A binder for this site on a bacterial DUF3164 family protein faced a surface of mixed chemistry. Helices displayed nonpolar side chains such as V129, L133 and L154 alongside the lysines K136, K149 and K150, with Y157 and I159 on an adjoining loop. The problem was to cover hydrocarbon while accommodating charge.

Target sequence: MAEISERGLWINNKGEEVHKDLVRPNEQIRDELVEKLCEQAKELSKTLAEFKGQAGDDIESYFNLLLQNYGLDEKKRSKKGNMTLENFSGTAKVQVAIGETLSFDEKLNVAKMKIDEYLTDITKDADPVIKTLVTKAFEVDKQGKIDAKKIFALKSYEIADPRWREAMEIIDESKKVSHVKPYIRFYTRESIEKGWKIIPLDIAGVEV

Starting binder sequence: DDYEEYEEDLREFAEFPLREFRRFVRANFRKRHSPLVREIAAFIYYFARNFLEYLSEDEQRELTRLYRDFMQ

Folding the sequences together gives this model.
């Protein structure tokens, strides 16, 4: 439900009380739709969070049992940053990995400016493609974050120009490690001769 | 899951460097011996290789073939 005051009045997006009769019928229908769908989505999100927690605990328990059976202890856990568990027939797998989240401080903008200076000085033949790739590498993702893999891809080939080299050094100086996020993924395949298909847990990936 | 969204962004992104490389080599084939053009081709190629795992096997072979043919 949209926010309703104790007197039964609707509260708009400015915090003002509005009599229900002054709320357009389409606005009332939209409010009911959004509230219902978001409440259903909250329940699904809660269920997914419970599964993620349970799966993580079960995988950790299995790995600890494995360590115990081979006479290893907790200090060996640092070797299990990435692991894949397959079922007996090889038609399902669980992948656990630790993902690092990298961010950049304000010096990244200086690196971008240096790159742009270089690109301005070279010929038109270089400008359209390299400039396009640089622009795309510096675009934020759907979460508004700079993508470290795309930025570091710029360094894969060493362009022989002092301005480019300086920019790459500034990128390295701007780098910050934000946090480490583990992930768990689930895959199936029809047979060992087929490719893996991820089991989608996001609404965009799920088939209707 | 934030990491699955990140991987999806990379999958959507991965075709872009390959597409740009195709356009570049086609447009610049006559100039492929120019030192500047060769440096640009190398830059695009090595940039694109960072995203190979998100390309089909056919696309991966295409990337390698285009680079080999252009740089020979």
């Amino acid at each position: 439900m949209a926010e309703i005051s104790e007197r039964g009045l609707w509260i708009n997006n400015k915090g003002e009380e509005v009599h229900k009769d002054l709320v357009r019928p389409n606005e009332q229908i939209r409010d009911e739709l959004v509230e219902k769908l978001c409440e259903q989505a909250k329940e699904l999100s809660k269920t997914l969070a419970e599964f993620k927690g349970q799966a993580g605990d079960d995988i950790e328990s299995y790995f600890n049992l494995l360590l115990q059976n081979y006479g290893l202890d907790e200090k060996k856990r640092s070797k299990k940053g990435n692991m894949t568990l397959e079922n007996f027939s090889g038609t399902a797998k669980v992948q656990v990995a630790i993902g690092e989240t990298l961010s950049f401080d304000e010096k990244l903008n200086v690196a971008k400016m240096k790159i742009d200076e270089y690109l301005t000085d070279i010929t038109k033949d270089a400008d359209p493609v390299i400039k396009t790739l640089v622009t795309k590498a510096f675009e934020v993702d759907k979460q508004g974050k700079i993508d470290a893999k795309k930025i570091f891809a710029l360094k894969s080939y060493e362009i022989a120009d002092p301005r480019w080299r300086e920019a790459m050094e500034i990128i390295d100086e701007s780098k910050k490690v934000s946090h480490v996020k583990p992930y768990i993924r689930f895959y199936t395949r029809e047979s060992i001769e087929k490719g893996w298909k991820i089991i989608p847990l996001d609404i965009a990936g799920v088939e209707v | 899951d934030d990491y699955e969204e990140y991987e999806e962004d990379l999958r959507e992104f991965a075709e872009f460097p390959l597409r740009e490389f195709r356009r570049f080599v086609r447009a610049n084939f006559r100039k492929r011996h120019s030192p500047l053009v060769r440096e640009i081709a190398a830059f695009i190629y090595y940039f694109a290789r960072n995203f190979l795992e998100y390309l089909s096997e056919d696309e991966q072979r295409e990337l390698t073939r285009l680079y080999r043919d252009f740089m020979q």

The 72-residue minibinder met this surface with its first and second helices; any residue numbered above 72 belongs to the target. All structures were modeled, and every statement about binding is a prediction from those models rather than a measurement.

## Mutant 1: F16->I

In the binder's first helix, F16 lay against the target's T132, L133 and K136. With F16->I installed, the mutant was predicted to be an equivalent binder, and the starting design remained the running best. Isoleucine reached only K136, while the binder's E20 picked up T132. The ring's wider coverage was apparently dispensable.

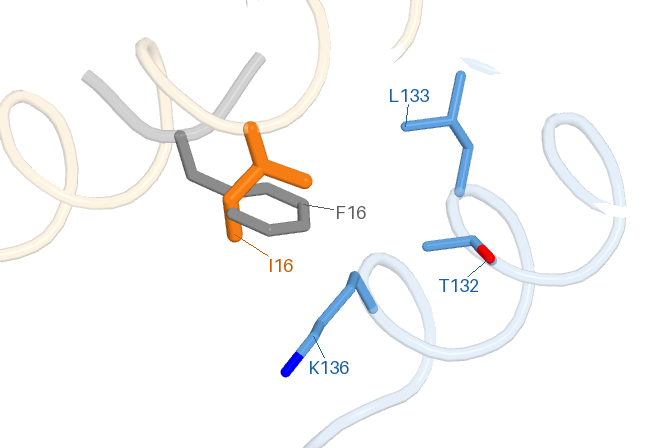
F16->I beside target T132, L133 and K136, with the old side chain gray, the new one orange and target residues blue. The close-ups each come from a single predicted structure, whose polar contacts are dashed; the text goes by what most predictions agree on, which may be fewer bonds.

## Mutant 2: K31->R

K31, in a binder loop, grazed the target's D125. K31->R pushed predicted binding essentially nowhere, and was not kept. Arginine formed a hydrogen bond to the D125 backbone, but such a bond at the rim probably gained little over bonding to water.

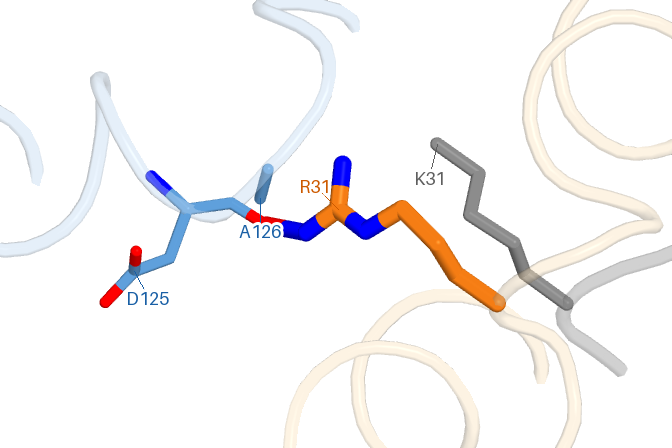
K31->R near target D125 and A126.

## Mutant 3: L10->M

L10, in the first helix, rested on the target's K149. The predicted consequence of L10->M for complex formation was a gain, and this mutant became the running best. Methionine rested on the same lysine, so the contacts alone did not explain the result. Its longer, unbranched chain may have conformed better to the lysine's hydrocarbon stem.

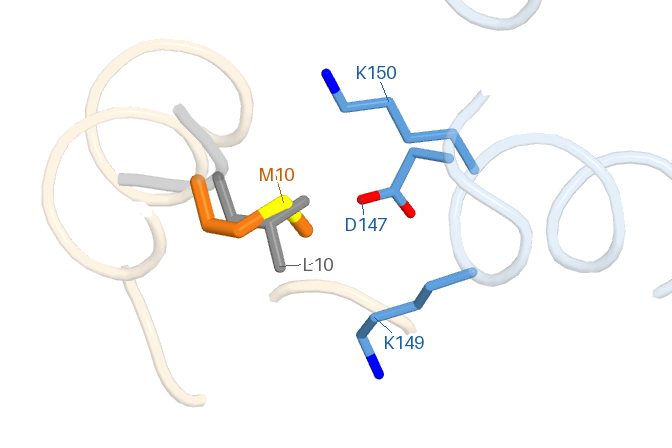
L10->M near target D147, K149 and K150, with the old binder laid onto the new pose.

## Mutant 4: F51->G

F51, in the second helix, covered the target's K149, K150 and A153. Predicted affinity after F51->G was greatly reduced, and the substitution was discarded. Glycine made no lasting contact, and the hydrogen bonds from binder Y6 to D147 and from the N50 backbone to K149 disappeared. A new salt bridge from binder D9 to K150 and contact between F13 and A153 did not compensate. Removing the ring probably left a gap, and glycine may also have loosened the helix.

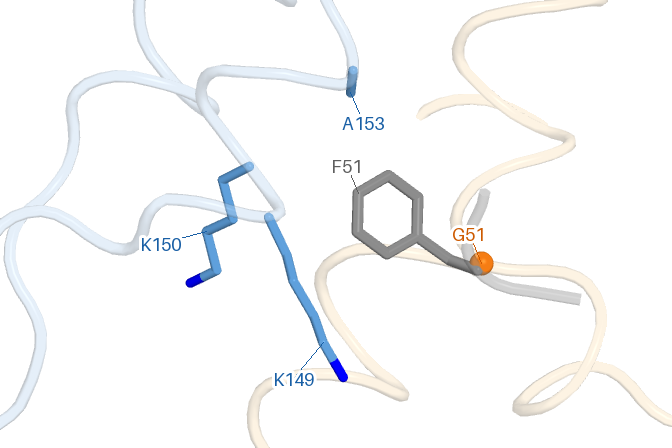
F51->G beside target K149, K150 and A153.

## Mutant 5: P17->V

P17 sat within the first helix, against the target's L133. Under P17->V, predicted affinity went up, and the new running best carried L10->M + P17->V.

Valine itself only brushed L133, but contacts shifted around it. Binder F13 reached A137, E20 reached L133, and N28 hydrogen-bonded to D127, while I40 left I130 and both F43 and F47 left L133. Proline lacks the amide hydrogen needed for regular helical bonding, so replacing it may have let the helix settle differently against the target.

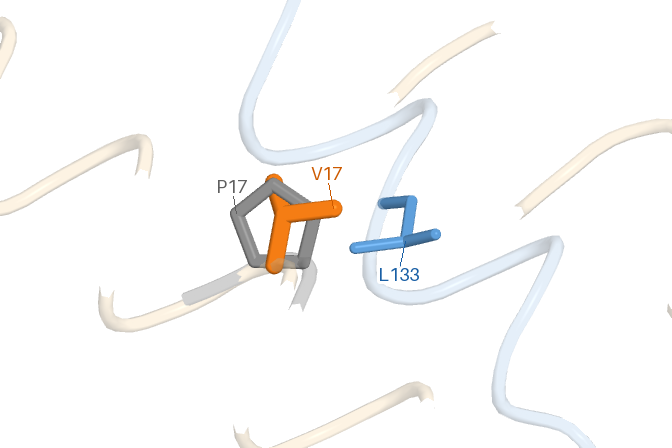
P17->V beside target L133, with the old binder laid onto the new pose.

## Mutant 6: F43->V

From the second helix, F43 contacted the target's I130, L154, Y157, I159 and W164. F43->V brought a steep predicted decline from the running best and was dropped. Valine retained I130, Y157 and I159 but lost L154 and W164. Binder E39 also lost its hydrogen bond to the A160 backbone, although I40 regained I130. Being nonpolar was evidently insufficient: valine seemed too short to fill this pocket.

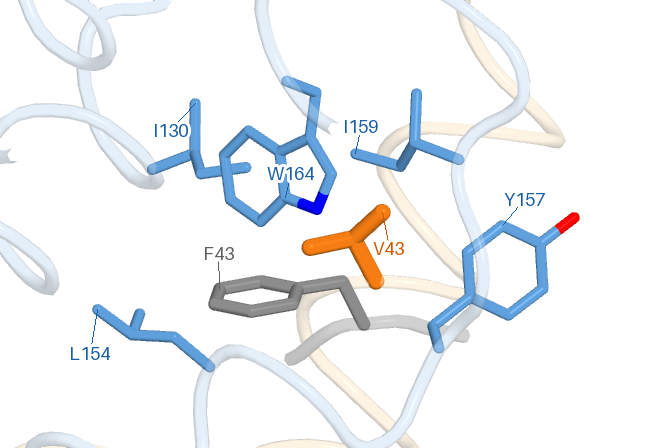
F43->V among target I130, L154, Y157, I159 and W164.

## Mutant 7: N50->S

N50, in the second helix, touched the target's A153 and hydrogen-bonded to S156 and, through its own backbone, to K149. Carrying N50->S, the design was expected to bind about equally well, so asparagine stayed. Serine preserved all these interactions, suggesting that a smaller polar group sufficed. Elsewhere, binder I40 regained I130, while the F13–A137, N28–D127 and E39–Y157 contacts lapsed.

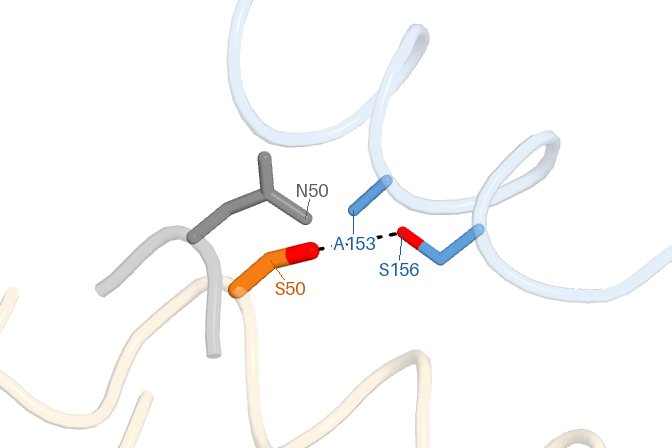
N50->S beside target A153 and S156.

## Mutant 8: F47->Y

F47, also in the second helix, lay on the target's A153 and L154. F47->Y moved predicted binding in neither direction and was not adopted. Tyrosine kept those partners, added L133 and K150, and hydrogen-bonded to the K150 backbone; binder I40 again met I130. The shared benzene ring probably did the main work, with the new bond roughly repaying the cost of taking a hydroxyl out of water.

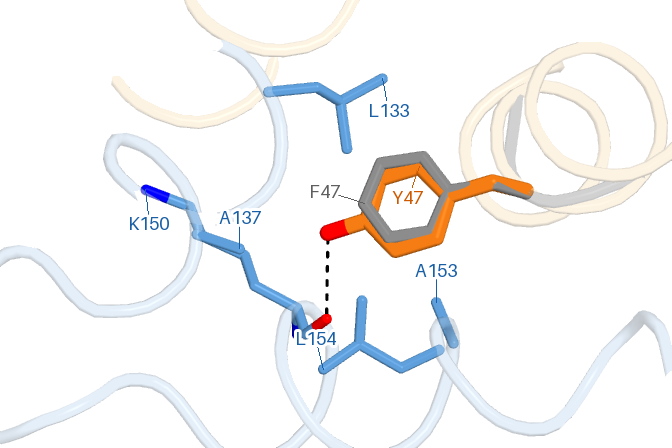
F47->Y among target L133, A137, K150, A153 and L154, with the old binder laid onto the new pose.

## Mutant 9: Y3->I

Near the start of the first helix, Y3 only skimmed the target's N82, Q95, Y183 and R185. Y3->I made no appreciable difference to predicted complex formation, and the running best stood. Isoleucine settled against R185, and binder L36 met I122. This end of the helix seemed to contribute little.

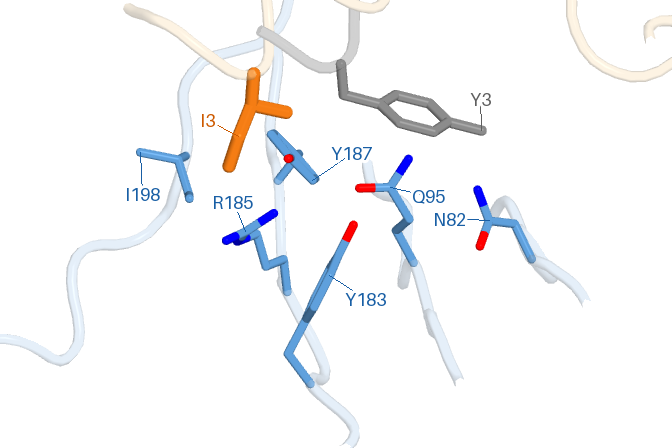
Y3->I near target N82, Q95, Y183, R185, Y187 and I198.

## Mutant 10: Y3->D

The same lightly engaged tyrosine was next exchanged for an acid. After Y3->D, computed affinity was practically unchanged, and tyrosine was retained. Aspartate found no steady partner, even with the target's R185 nearby. That aromatic, aliphatic and acidic residues fared alike suggested a position outside the working interface.

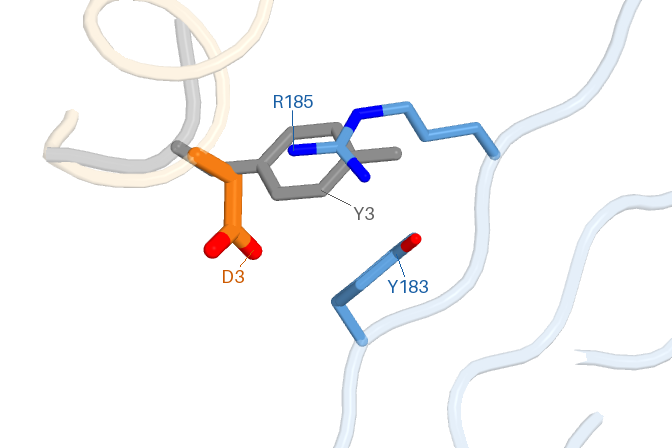
Y3->D near target Y183 and R185, with the old binder laid onto the new pose.

## Mutant 11: D2->E

The neighboring binder residue, D2, had no persistent target contact in the running best. Under D2->E, predicted affinity held steady, and the substitution was left behind. The longer acid just reached the target's Q143, probably too fleetingly to matter.

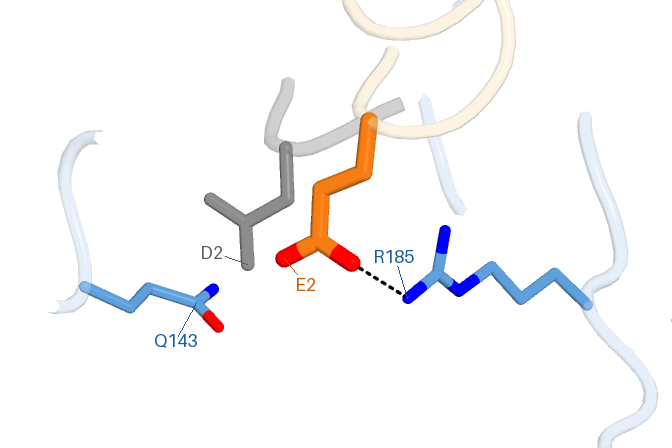
D2->E near target Q143 and R185.

## Mutant 12: F47->H

Here histidine replaced the second-helix phenylalanine that lay on the target's A153 and L154. F47->H fell far below the running best in predicted affinity and was rejected. Histidine touched the same residues, and binder D9 and I40 even gained a salt bridge to K150 and contact with I130, respectively. The pattern of contacts therefore did not explain the loss. Since tyrosine was tolerated, the likely cause was a smaller, more polar ring that suited these nonpolar partners poorly.

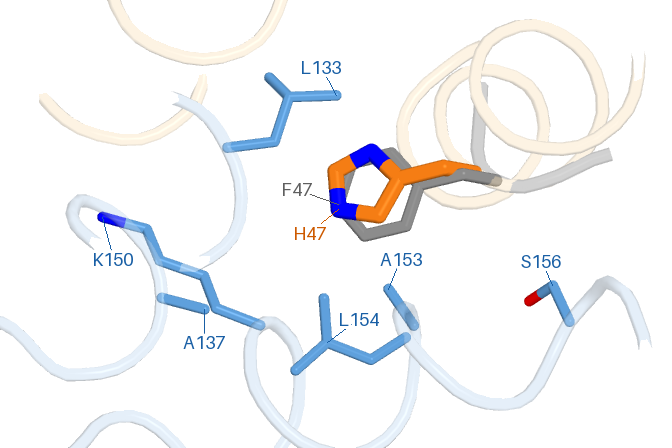
F47->H among target L133, A137, K150, A153, L154 and S156.

## Mutant 13: E39->M

E39, in the second helix, leaned on the target's Y157 and I159 and hydrogen-bonded to the A160 backbone. With E39->M in place, the model indicated a comparable binder, and glutamate stayed. Methionine kept only I159, while binder L36 gained I122. Added nonpolar contact may have offset the lost bond.

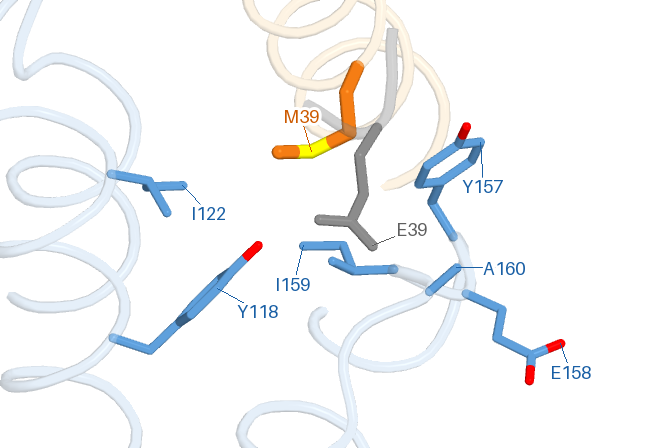
E39->M near target Y118, I122, Y157, E158, I159 and A160.

## Mutant 14: A42->D

A42, a turn farther along, touched the target's Y157. A42->D left predicted binding essentially where it was, and was not carried forward. Aspartate still touched Y157, and binder E20, I40 and F47 picked up T132, I130 and L133, respectively. The position was presumably exposed enough for a carboxylate to stay hydrated.

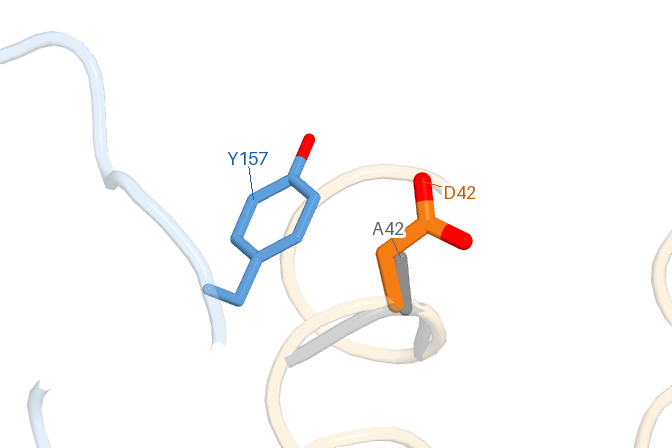
A42->D beside target Y157, with the old binder laid onto the new pose.

## Mutant 15: Y46->H

Y46, in the second helix, lay across the target's S156 and Y157. For complex formation, Y46->H was predicted to make little difference, so tyrosine remained. Histidine kept both partners, while binder I40 regained I130 and N28 lost its bond to D127. These more polar surroundings probably accommodated histidine better than those of position 47.

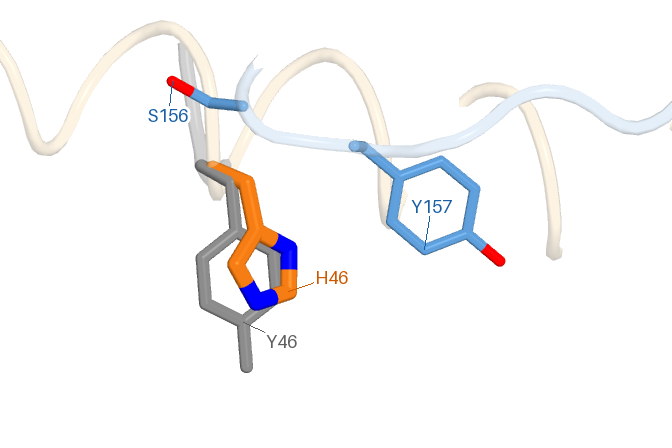
Y46->H beside target S156 and Y157.

## The resulting design

The best design overall carried L10->M + P17->V. It was predicted to bind far better than the starting design, with a confidently modeled interface.

Final binder sequence: DDYEEYEEDMREFAEFVLREFRRFVRANFRKRHSPLVREIAAFIYYFARNFLEYLSEDEQRELTRLYRDFMQ

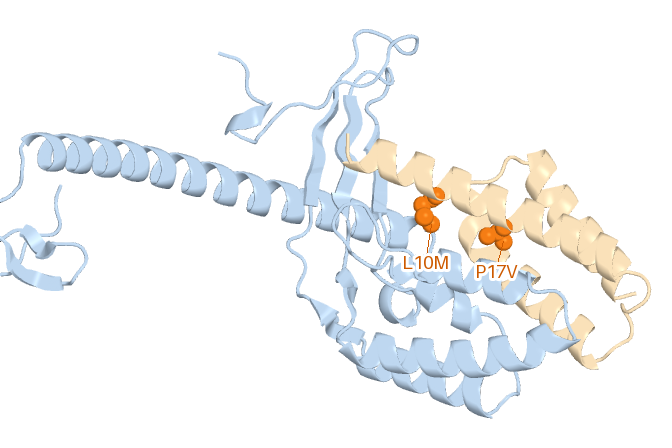
The whole final complex, with the target pale blue, the binder pale orange and the side chains that differ from the start as orange spheres.

## What the target asks of a binder

The predictions favored large, hydrophobic rings along the binder's second helix: F43 in the pocket containing the target's L154 and W164, phenylalanine or tyrosine at 47 over A153 and L154, and F51 across K149, K150 and A153. In the first helix, they favored methionine over leucine at 10, beside the target's lysines, and valine over proline at 17, near L133. Binder F13, F24 and I44 extended the nonpolar face, while R23 and E53 formed salt bridges with D127 and K149, although none of these was tested by substitution.

Binder positions 2, 3, 16, 31, 39, 42, 46 and 50 tolerated the replacements tried, and an added hydrogen bond did not by itself improve predicted affinity. The changes to avoid, according to the models, were shrinking F43, stripping the side chain from F51, and placing a small polar ring at 47.